The starting design is an 83-residue helical minibinder directed at a head-tail connector protein from Negativicutes.

Target sequence: MVELTDLKEYLRIDADITEDDVLIASLGEAAVSYLEQTTGKAYNDESALMRMAVCQLVLLWYENRTPFTTKTNVNDLPNSLNAIIKHIALAQAYPSKDDAAI

Starting design: SSANERMTLLLLGELAKVLDEVERARREGDPAGVEFAIDTARSLLEFIAQMLERHFAPDDPAGKRMRRTYRRLKRRFERLAAQ

The two are predicted to dock like this:
């Protein structure tokens, strides 16, 4: 799991600003769940691609967290993020550590 | 070093590996593998550029070192993509 302190550094939020800590941690967990559901791969925190995908999802959801947007559909991800997620899903030989897809 | 520096260095290393994969897929006559690796490399270039722009001031010494590596790998990508 990408640690809360690392997520905050990626978001450029000072460590002593804690107003959104619960939200950011929840978005990190949601990003891991989203990646596992969409790729069929178990999350691996040592994978640079998986860590980057989590950070990018959290950034996207954090910056667009207002309820007025109806575009919360993850299919509207930036093209480059979609390509990375597709790579994770298809390159089973690279980061695939867990094939318990029962 | 910072979490952003560690992430950017890992992405640079991953980009180098993906560029090696483009070369291997070409030598093996695998055009689908070449296309897949080029798409991955292009996306990595975009994310690394975003990391550098978002998190590292132009005069940051770590940012300068990583930008030099980025430019070298981008030029390598451009050569491989043009083949």
């Amino acid at each position: 799991m990408v640690e809360l302190t690392d997520l905050k550094e990626y978001l450029r939020i000072d460590a002593d600003i804690t107003e959104d800590d619960v939200l950011i941690a929840s978005l990190g967990e949601a990003a891991v769940s989203y990646l596992e559901q969409t790729t069929g791969k178990a999350y691996n925190d040592e994978s640079a691609l998986m860590r980057m995908a989590v950070c990018q999802l959290v950034l996207l959801w954090y910056e667009n967290r207002t309820p007025f947007t109806t575009k919360t559909n993850v299919n509207d991800l930036p093209n480059s993020l979609n390509a990375i997620i597709k790579h994770i899903a298809l390159a089973q030989a690279y980061p695939s550590k867990d094939d318990a897809a029962i | 070093s910072s979490a952003n520096e560690r992430m950017t260095l890992l992405l640079l290393g991953e980009l180098a590996k993906v560029l090696d994969e483009v070369e291997r897929a070409r030598r093996e006559g695998d055009p689908a593998g070449v296309e897949f690796a080029i798409d991955t490399a292009r996306s990595l270039l975009e994310f690394i550029a975003q990391m550098l722009e978002r998190h590292f001031a132009p005069d940051d010494p770590a940012g300068k070192r990583m930008r030099r590596t980025y430019r070298r790998l981008k030029r390598r990508f451009e050569r491989l993509a043009a083949q």

The binder lays two helices against the target. Its N-terminal S2, A3 and N4 hydrogen-bond to target E9, while M7, L11 and E14 of helix 1 cover target A48, L49, R51 and M52. Helix 2 runs from F36 and T40, beside target H87, through F47, against target M52 and I84, to R54 and H55, beside target Y10 and R12. All structures and effects described here are computed predictions, untested by experiment. Each mutant is made from the current lead, initially this design, and all replacements are in the binder.

The first mutant combines M to L at position 7 with F to N at position 36. Its predicted affinity is far higher than that of the starting design. M7 rests on target R51 and M52, which L7 only grazes, and N36 trades the ring's packing against target H87, L90 and A91 for a faint contact with H87. These lighter contacts do not explain the gain, and neither replacement can be credited alone. Both are carried forward.

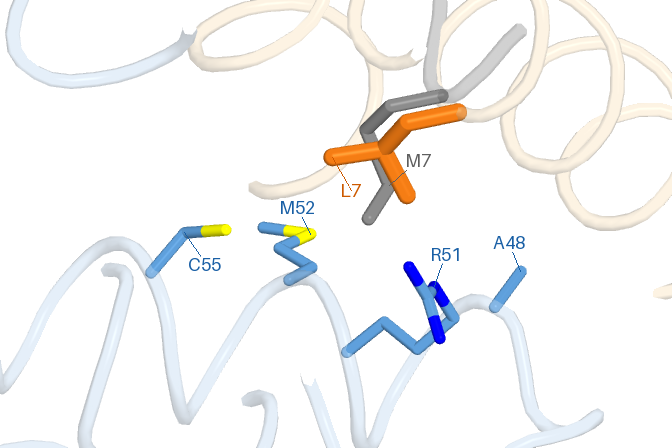
M to L at position 7, with the old side chain in gray, the new one in orange, and target A48, R51, M52 and C55 in blue. Each close-up shows one of several predicted models, with close polar atoms joined by dashes; the text goes by what most predictions agree on, which may be fewer bonds.

If S to N at position 2 and N to F at position 4 are introduced, the binder is expected to be a much looser partner. Both original residues hydrogen-bond to target E9, and the mutant cannot be placed reliably on the target. A phenyl ring may be a poor substitute for an amide beside this acidic residue, although the two replacements are not separated.

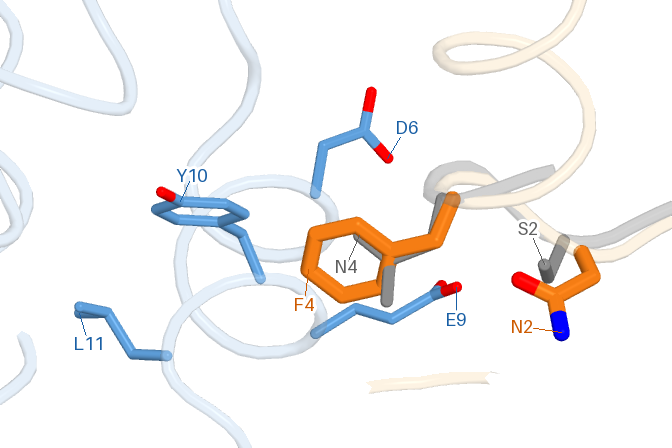
N to F at position 4 and S to N at position 2, overlaid on the lead's pose near target D6, E9 and Y10.

The mutant with L to Y at position 44 and H to N at position 55 is predicted to perform far worse than the current lead. In the lead, L44 meets target L49, and H55 lies against target Y10 and R12. No dependable arrangement emerges for the mutant. Tyrosine may crowd the aliphatic contact, or asparagine may cover too little of the surface that histidine occupies.

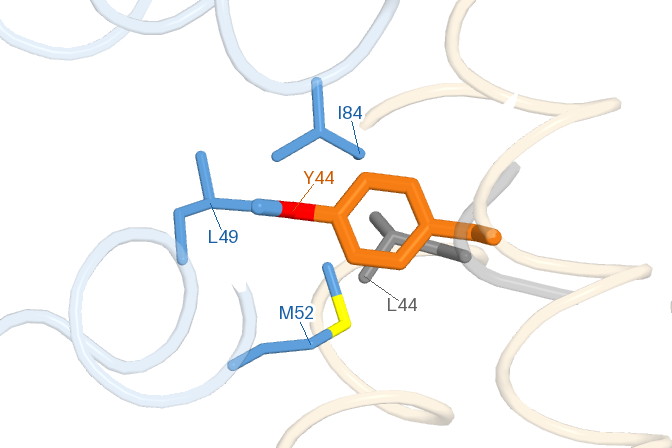
L to Y at position 44, with target L49, M52 and I84.

Following S to H at position 2 and L to K at position 11, computed affinity decreases sharply. S2 hydrogen-bonds to target E9 in the lead, and binder L11 covers target A48 and M52. The mutant's position on the target is uncertain, but the cost of burying a charged lysine against that nonpolar patch is a plausible cause.

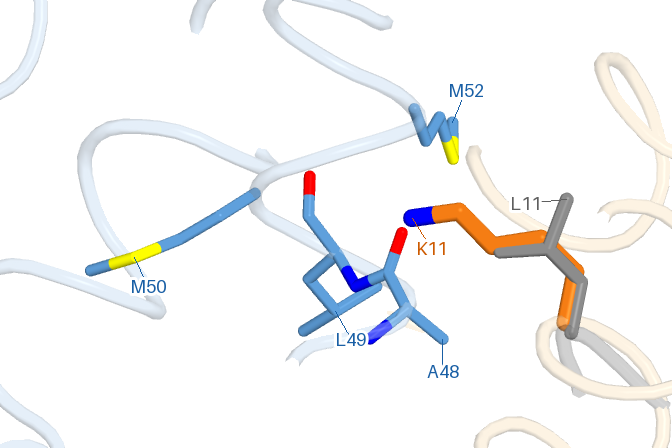
L to K at position 11, overlaid on the lead's pose near target A48, L49 and M52.

Once D to M at position 39, T to S at position 40 and H to K at position 55 are made, the modelled interaction is severely undermined, leaving no well-defined complex. D39 only brushes target A83, whereas T40 both packs against and hydrogen-bonds to target H87. Serine lacks threonine's methyl group, and K55 would bring positive charge close to target R12. Either could contribute.

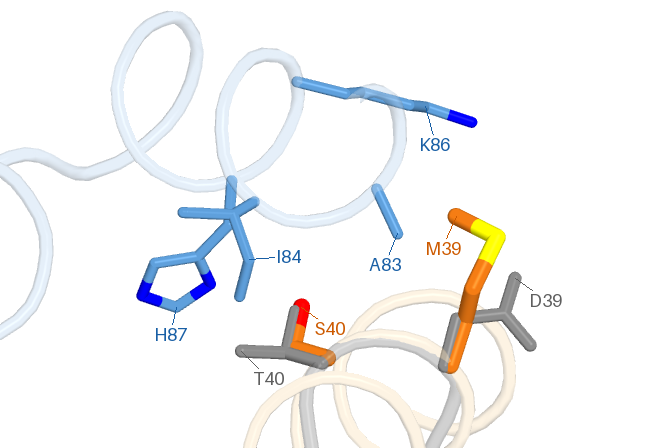
T to S at position 40 and D to M at position 39, overlaid on the lead's pose near target A83, I84, K86 and H87.

The next mutant carries L to D at position 10, N to F at position 36 and S to A at position 43. Its predicted affinity is higher than the current lead's. Binder L10 hardly reaches target A48, but D10 forms a salt bridge with target R51. The restored F36 covers target K86, H87 and L90, and A43 stays against target S80 and I84 while giving up a hydrogen bond. Charge pairing and added packing probably help, and all three replacements enter the lead.

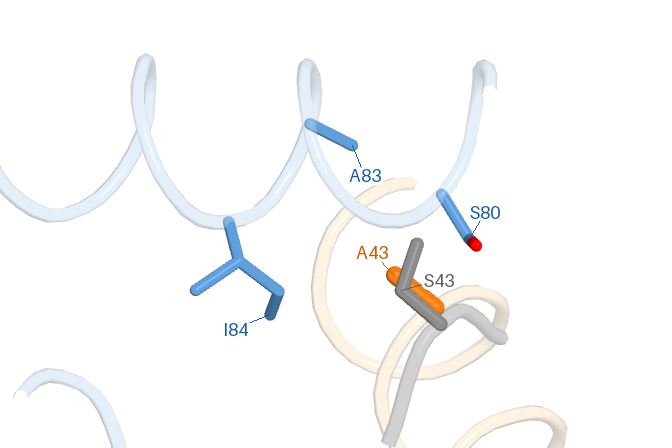
S to A at position 43, with target S80, A83 and I84.

With L to F at position 11 and F to T at position 47, the binder is expected to be a looser partner. F11 adds target L49 and I84 to the leucine's contacts. T47 keeps target M52 and I84 and hydrogen-bonds to S80, but no longer reaches Q56 or L81. Binder N4 also loses a hydrogen bond to target E9, so moving bulk from one helix to the other may disturb the wider fit.

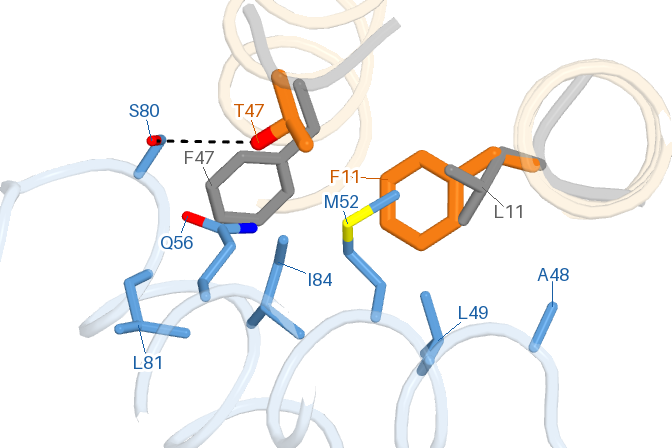
F to T at position 47 and L to F at position 11, with target residues including L49, M52, S80 and I84.

The mutant with S to H at position 2 and E to T at position 46 is predicted to perform on par with the current lead, which is retained. H2 bonds to target E9 through its backbone, and T46 still touches target S80 without the glutamate's hydrogen bond. That bond appears dispensable. Tolerance of H2 also points to K11 as the likelier problem in their earlier pairing.

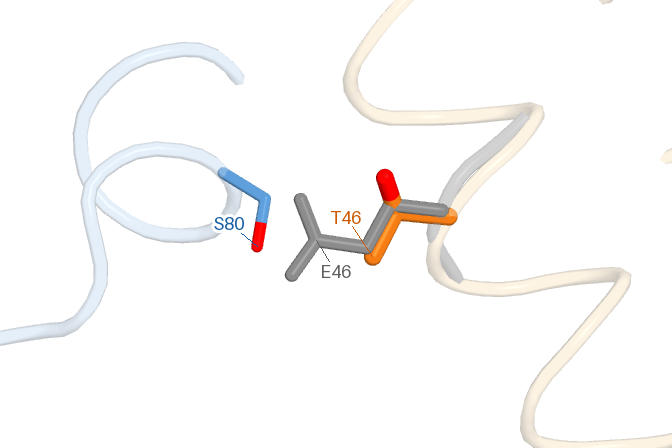
E to T at position 46, with target S80.

After A to N at position 3 and F to D at position 47, computed affinity is maintained, and the lead stands. N3 keeps the alanine's contacts with target D6 and E9. D47 loses much of the ring's packing but still meets target M52 and hydrogen-bonds to target Q56 and S80. This site has both polar and nonpolar neighbors, so hydrogen bonds may compensate for lost packing.

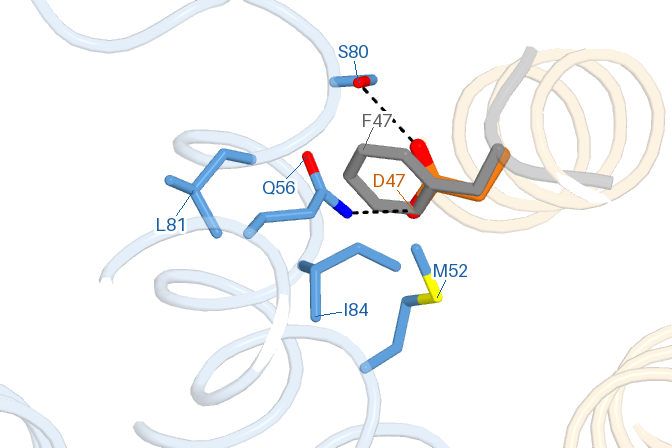
F to D at position 47, with target M52, Q56, S80, L81 and I84.

Once A to T at position 3 and Q to S at position 50 are made, the modelled interaction is preserved, and neither is adopted. T3 adds hydrogen bonds to target D6 and E9, while the shorter S50 loses the bond to target Q56. The effects may cancel, or both may be small.

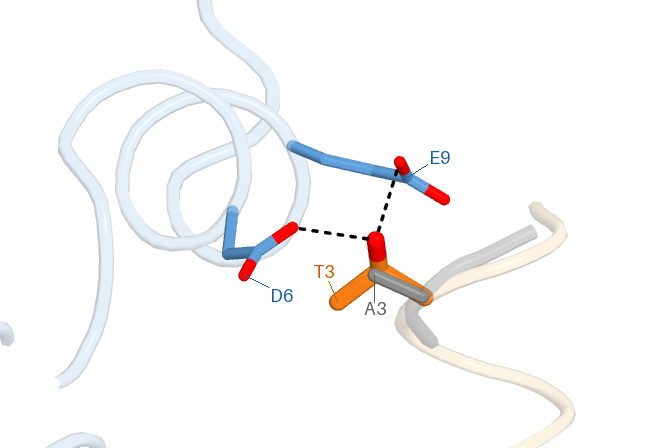
A to T at position 3, with target D6 and E9.

For the mutant with D to Y at position 39, T to Y at position 40 and R to W at position 54, predicted affinity is far lower than the current lead's. Y39 rests on target A83, and Y40 spreads across target L49, I84 and H87 but loses the hydrogen bond to H87. W54 merely skims target R12, giving up the arginine's bonds to the backbone of target Y10 and L11. The added aromatic surface apparently fails to make up for these polar contacts.

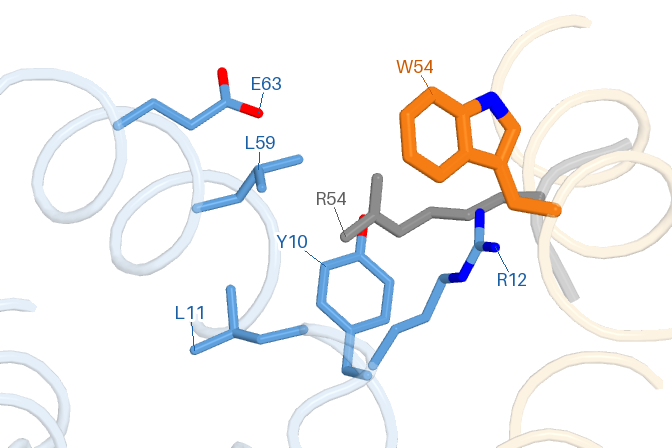
R to W at position 54, with target Y10, L11, R12, L59 and E63.

If A to F at position 37 and L to I at position 44 are introduced, the binder is expected to be a tighter partner. A37 has no stable contact, whereas F37 reaches target H87. I44 keeps the leucine's contact with target L49, and binder F47 gains target Y10. An additional ring against the histidine is a plausible benefit, though its share is not isolated. This mutant becomes the current lead.

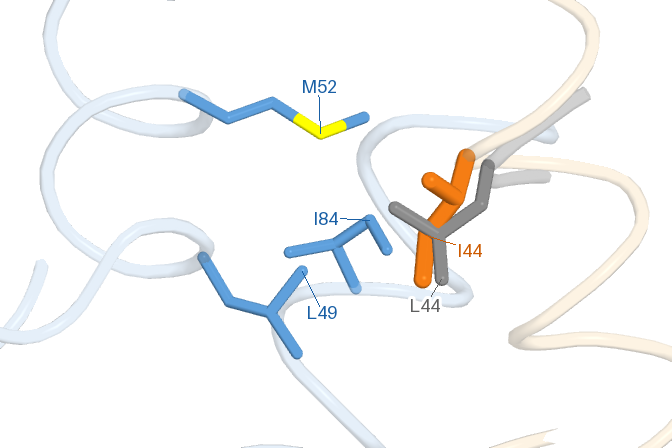
L to I at position 44, with target L49, M52 and I84.

The mutant with L to V at position 11, P to E at position 31 and K to R at position 74 is predicted to perform about as well as the current lead and is not carried forward. V11 still covers target A48 and M52, suggesting that a smaller aliphatic side chain suffices. Positions 31 and 74 make no lasting contact before or after.

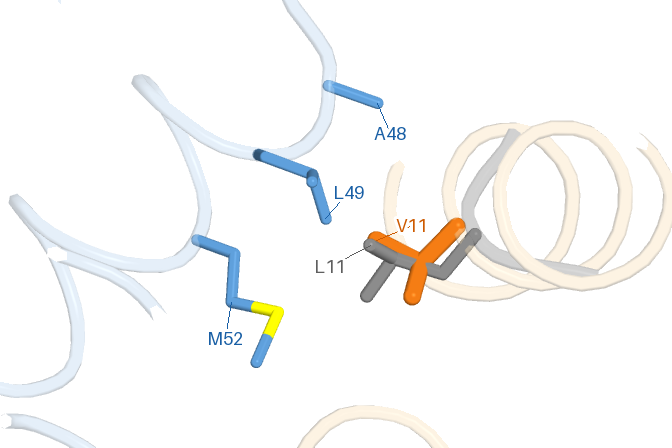
L to V at position 11, with target A48, L49 and M52.

Following A to S at position 43 and R to A at position 54, computed affinity is maintained, leaving the lead unchanged. S43 keeps the packing against target S80 and I84 and regains a hydrogen bond to the S80 backbone. In this lead, R54 bonds to target R12 through its own backbone, which alanine can do too.

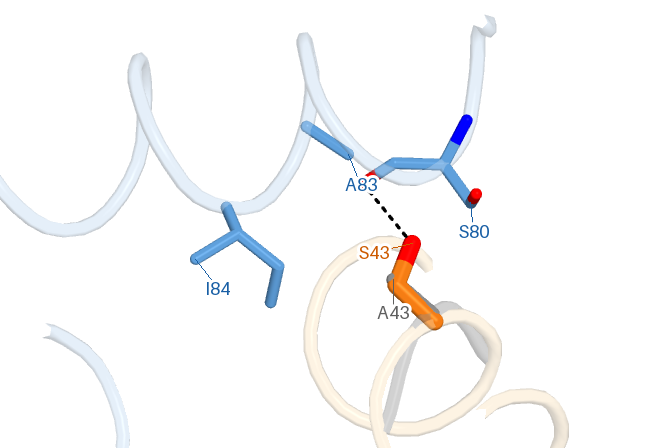
A to S at position 43, with target S80, A83 and I84.

Once L to R at position 7, T to K at position 40 and F to I at position 47 are made, the modelled interaction is greatly weakened. R7 leaves target R51 for D6 and C55, K40 bonds to target H87 only through its backbone, and I47 exchanges target Y10 and Q56 for I84. The binder shifts, separating E14 from target L49 and F37 from target H87. Long cationic side chains may fit the original pose poorly, particularly beside target R51.

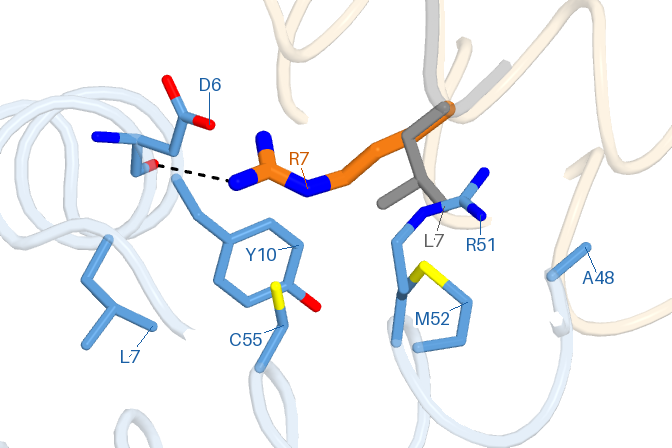
L to R at position 7, with target residues including D6, R51, M52 and C55.

Another mutant combines A to G at position 3, L to R at position 7 and A to D at position 43. Its predicted affinity is far lower, and its binding geometry is unresolved. Glycine may loosen the start of helix 1 by target D6 and E9, and arginine may repel target R51, on which binder L7 rests. Aspartate would also put a charge where A43 fits against target S80 and I84.

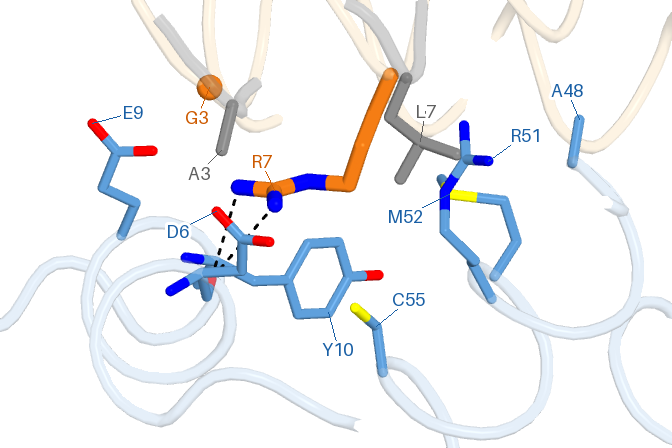
L to R at position 7 and A to G at position 3, with target residues including D6, E9 and R51.

With F to L at position 36 and H to M at position 55, the binder is expected to hold the target about as tightly as the current lead, which stays. L36 retains target K86 and L90 but loses H87, and M55 lies against target Y10 and R12 as histidine does. Neither position seems to require a ring.

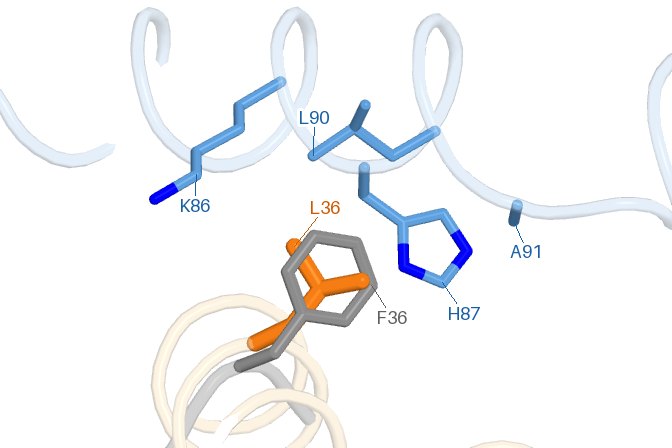
F to L at position 36, with target K86, H87, L90 and A91.

The mutant with A to E at position 3, D to Y at position 10 and A to K at position 43 is predicted to perform far worse than the current lead. It yields no trustworthy complex, and each replacement is a possible cause. E3 would face the acidic target D6 and E9, tyrosine cannot keep the salt bridge to target R51, and K43 would bring bulk and charge against target S80 and I84.

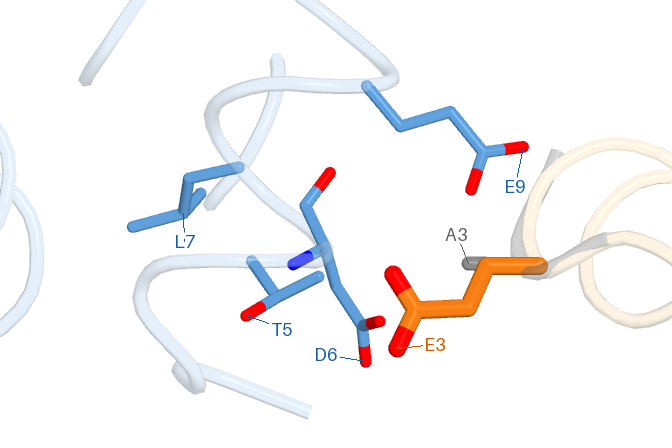
A to E at position 3, overlaid on the lead's pose near target T5, D6, L7 and E9.

After A to M at position 43, F to W at position 47 and M to I at position 51, computed affinity decreases. M43 meets target A83 in place of S80, W47 gains target A53, L81 and I84, and both W47 and I51 lose target Y10. Binder F36 and F37 also lose target K86 and H87, respectively. Extra bulk at the center may come at the expense of the surrounding contacts.

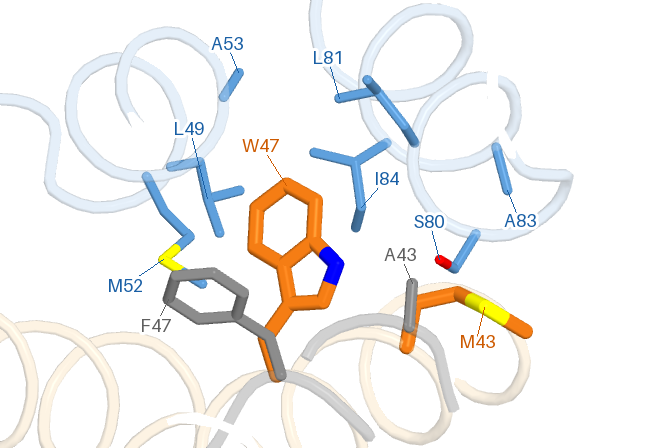
F to W at position 47 and A to M at position 43, with target residues including M52, A53, A83 and I84.

The best design overall is the lead carrying M to L at position 7, L to D at position 10, A to F at position 37, S to A at position 43 and L to I at position 44. Its interface is modelled with confidence, and its predicted binding is far better than that of the starting design.

Final design: SSANERLTLDLLGELAKVLDEVERARREGDPAGVEFFIDTARAILEFIAQMLERHFAPDDPAGKRMRRTYRRLKRRFERLAAQ

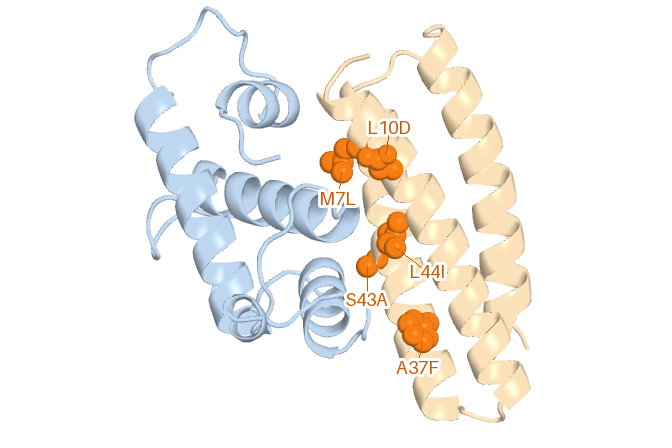
The final complex, with the target in pale blue, the binder in pale orange and the side chains that differ from the start as orange spheres.

The predictions favor a binder with moderately sized nonpolar side chains at the center of the interface and matched polar groups around them. On helix 1, this means leucine at position 7 and aspartate at 10 beside target R51, and leucine or valine at 11 over target A48 and M52, with N4 and the neighboring backbone bonded to target E9. On helix 2, they favor phenylalanine or leucine at 36 against target K86 and L90, F37 and T40 at target H87, alanine or serine at 43 against target S80 and I84, and I44 on target L49. M51 and histidine or methionine at 55 cover target Y10. Position 47 accepts either phenylalanine packing or aspartate hydrogen bonds, and positions 2, 3, 46, 50 and 54 allow some variation.

The features to avoid are inferred from combined replacements and are therefore less certain. They are positive charge at binder positions 7, 11, 40 and 55, charge or bulk at 43, an acid at 3 facing target D6 and E9, and large aromatic side chains at 4, 10, 40, 44 and 54.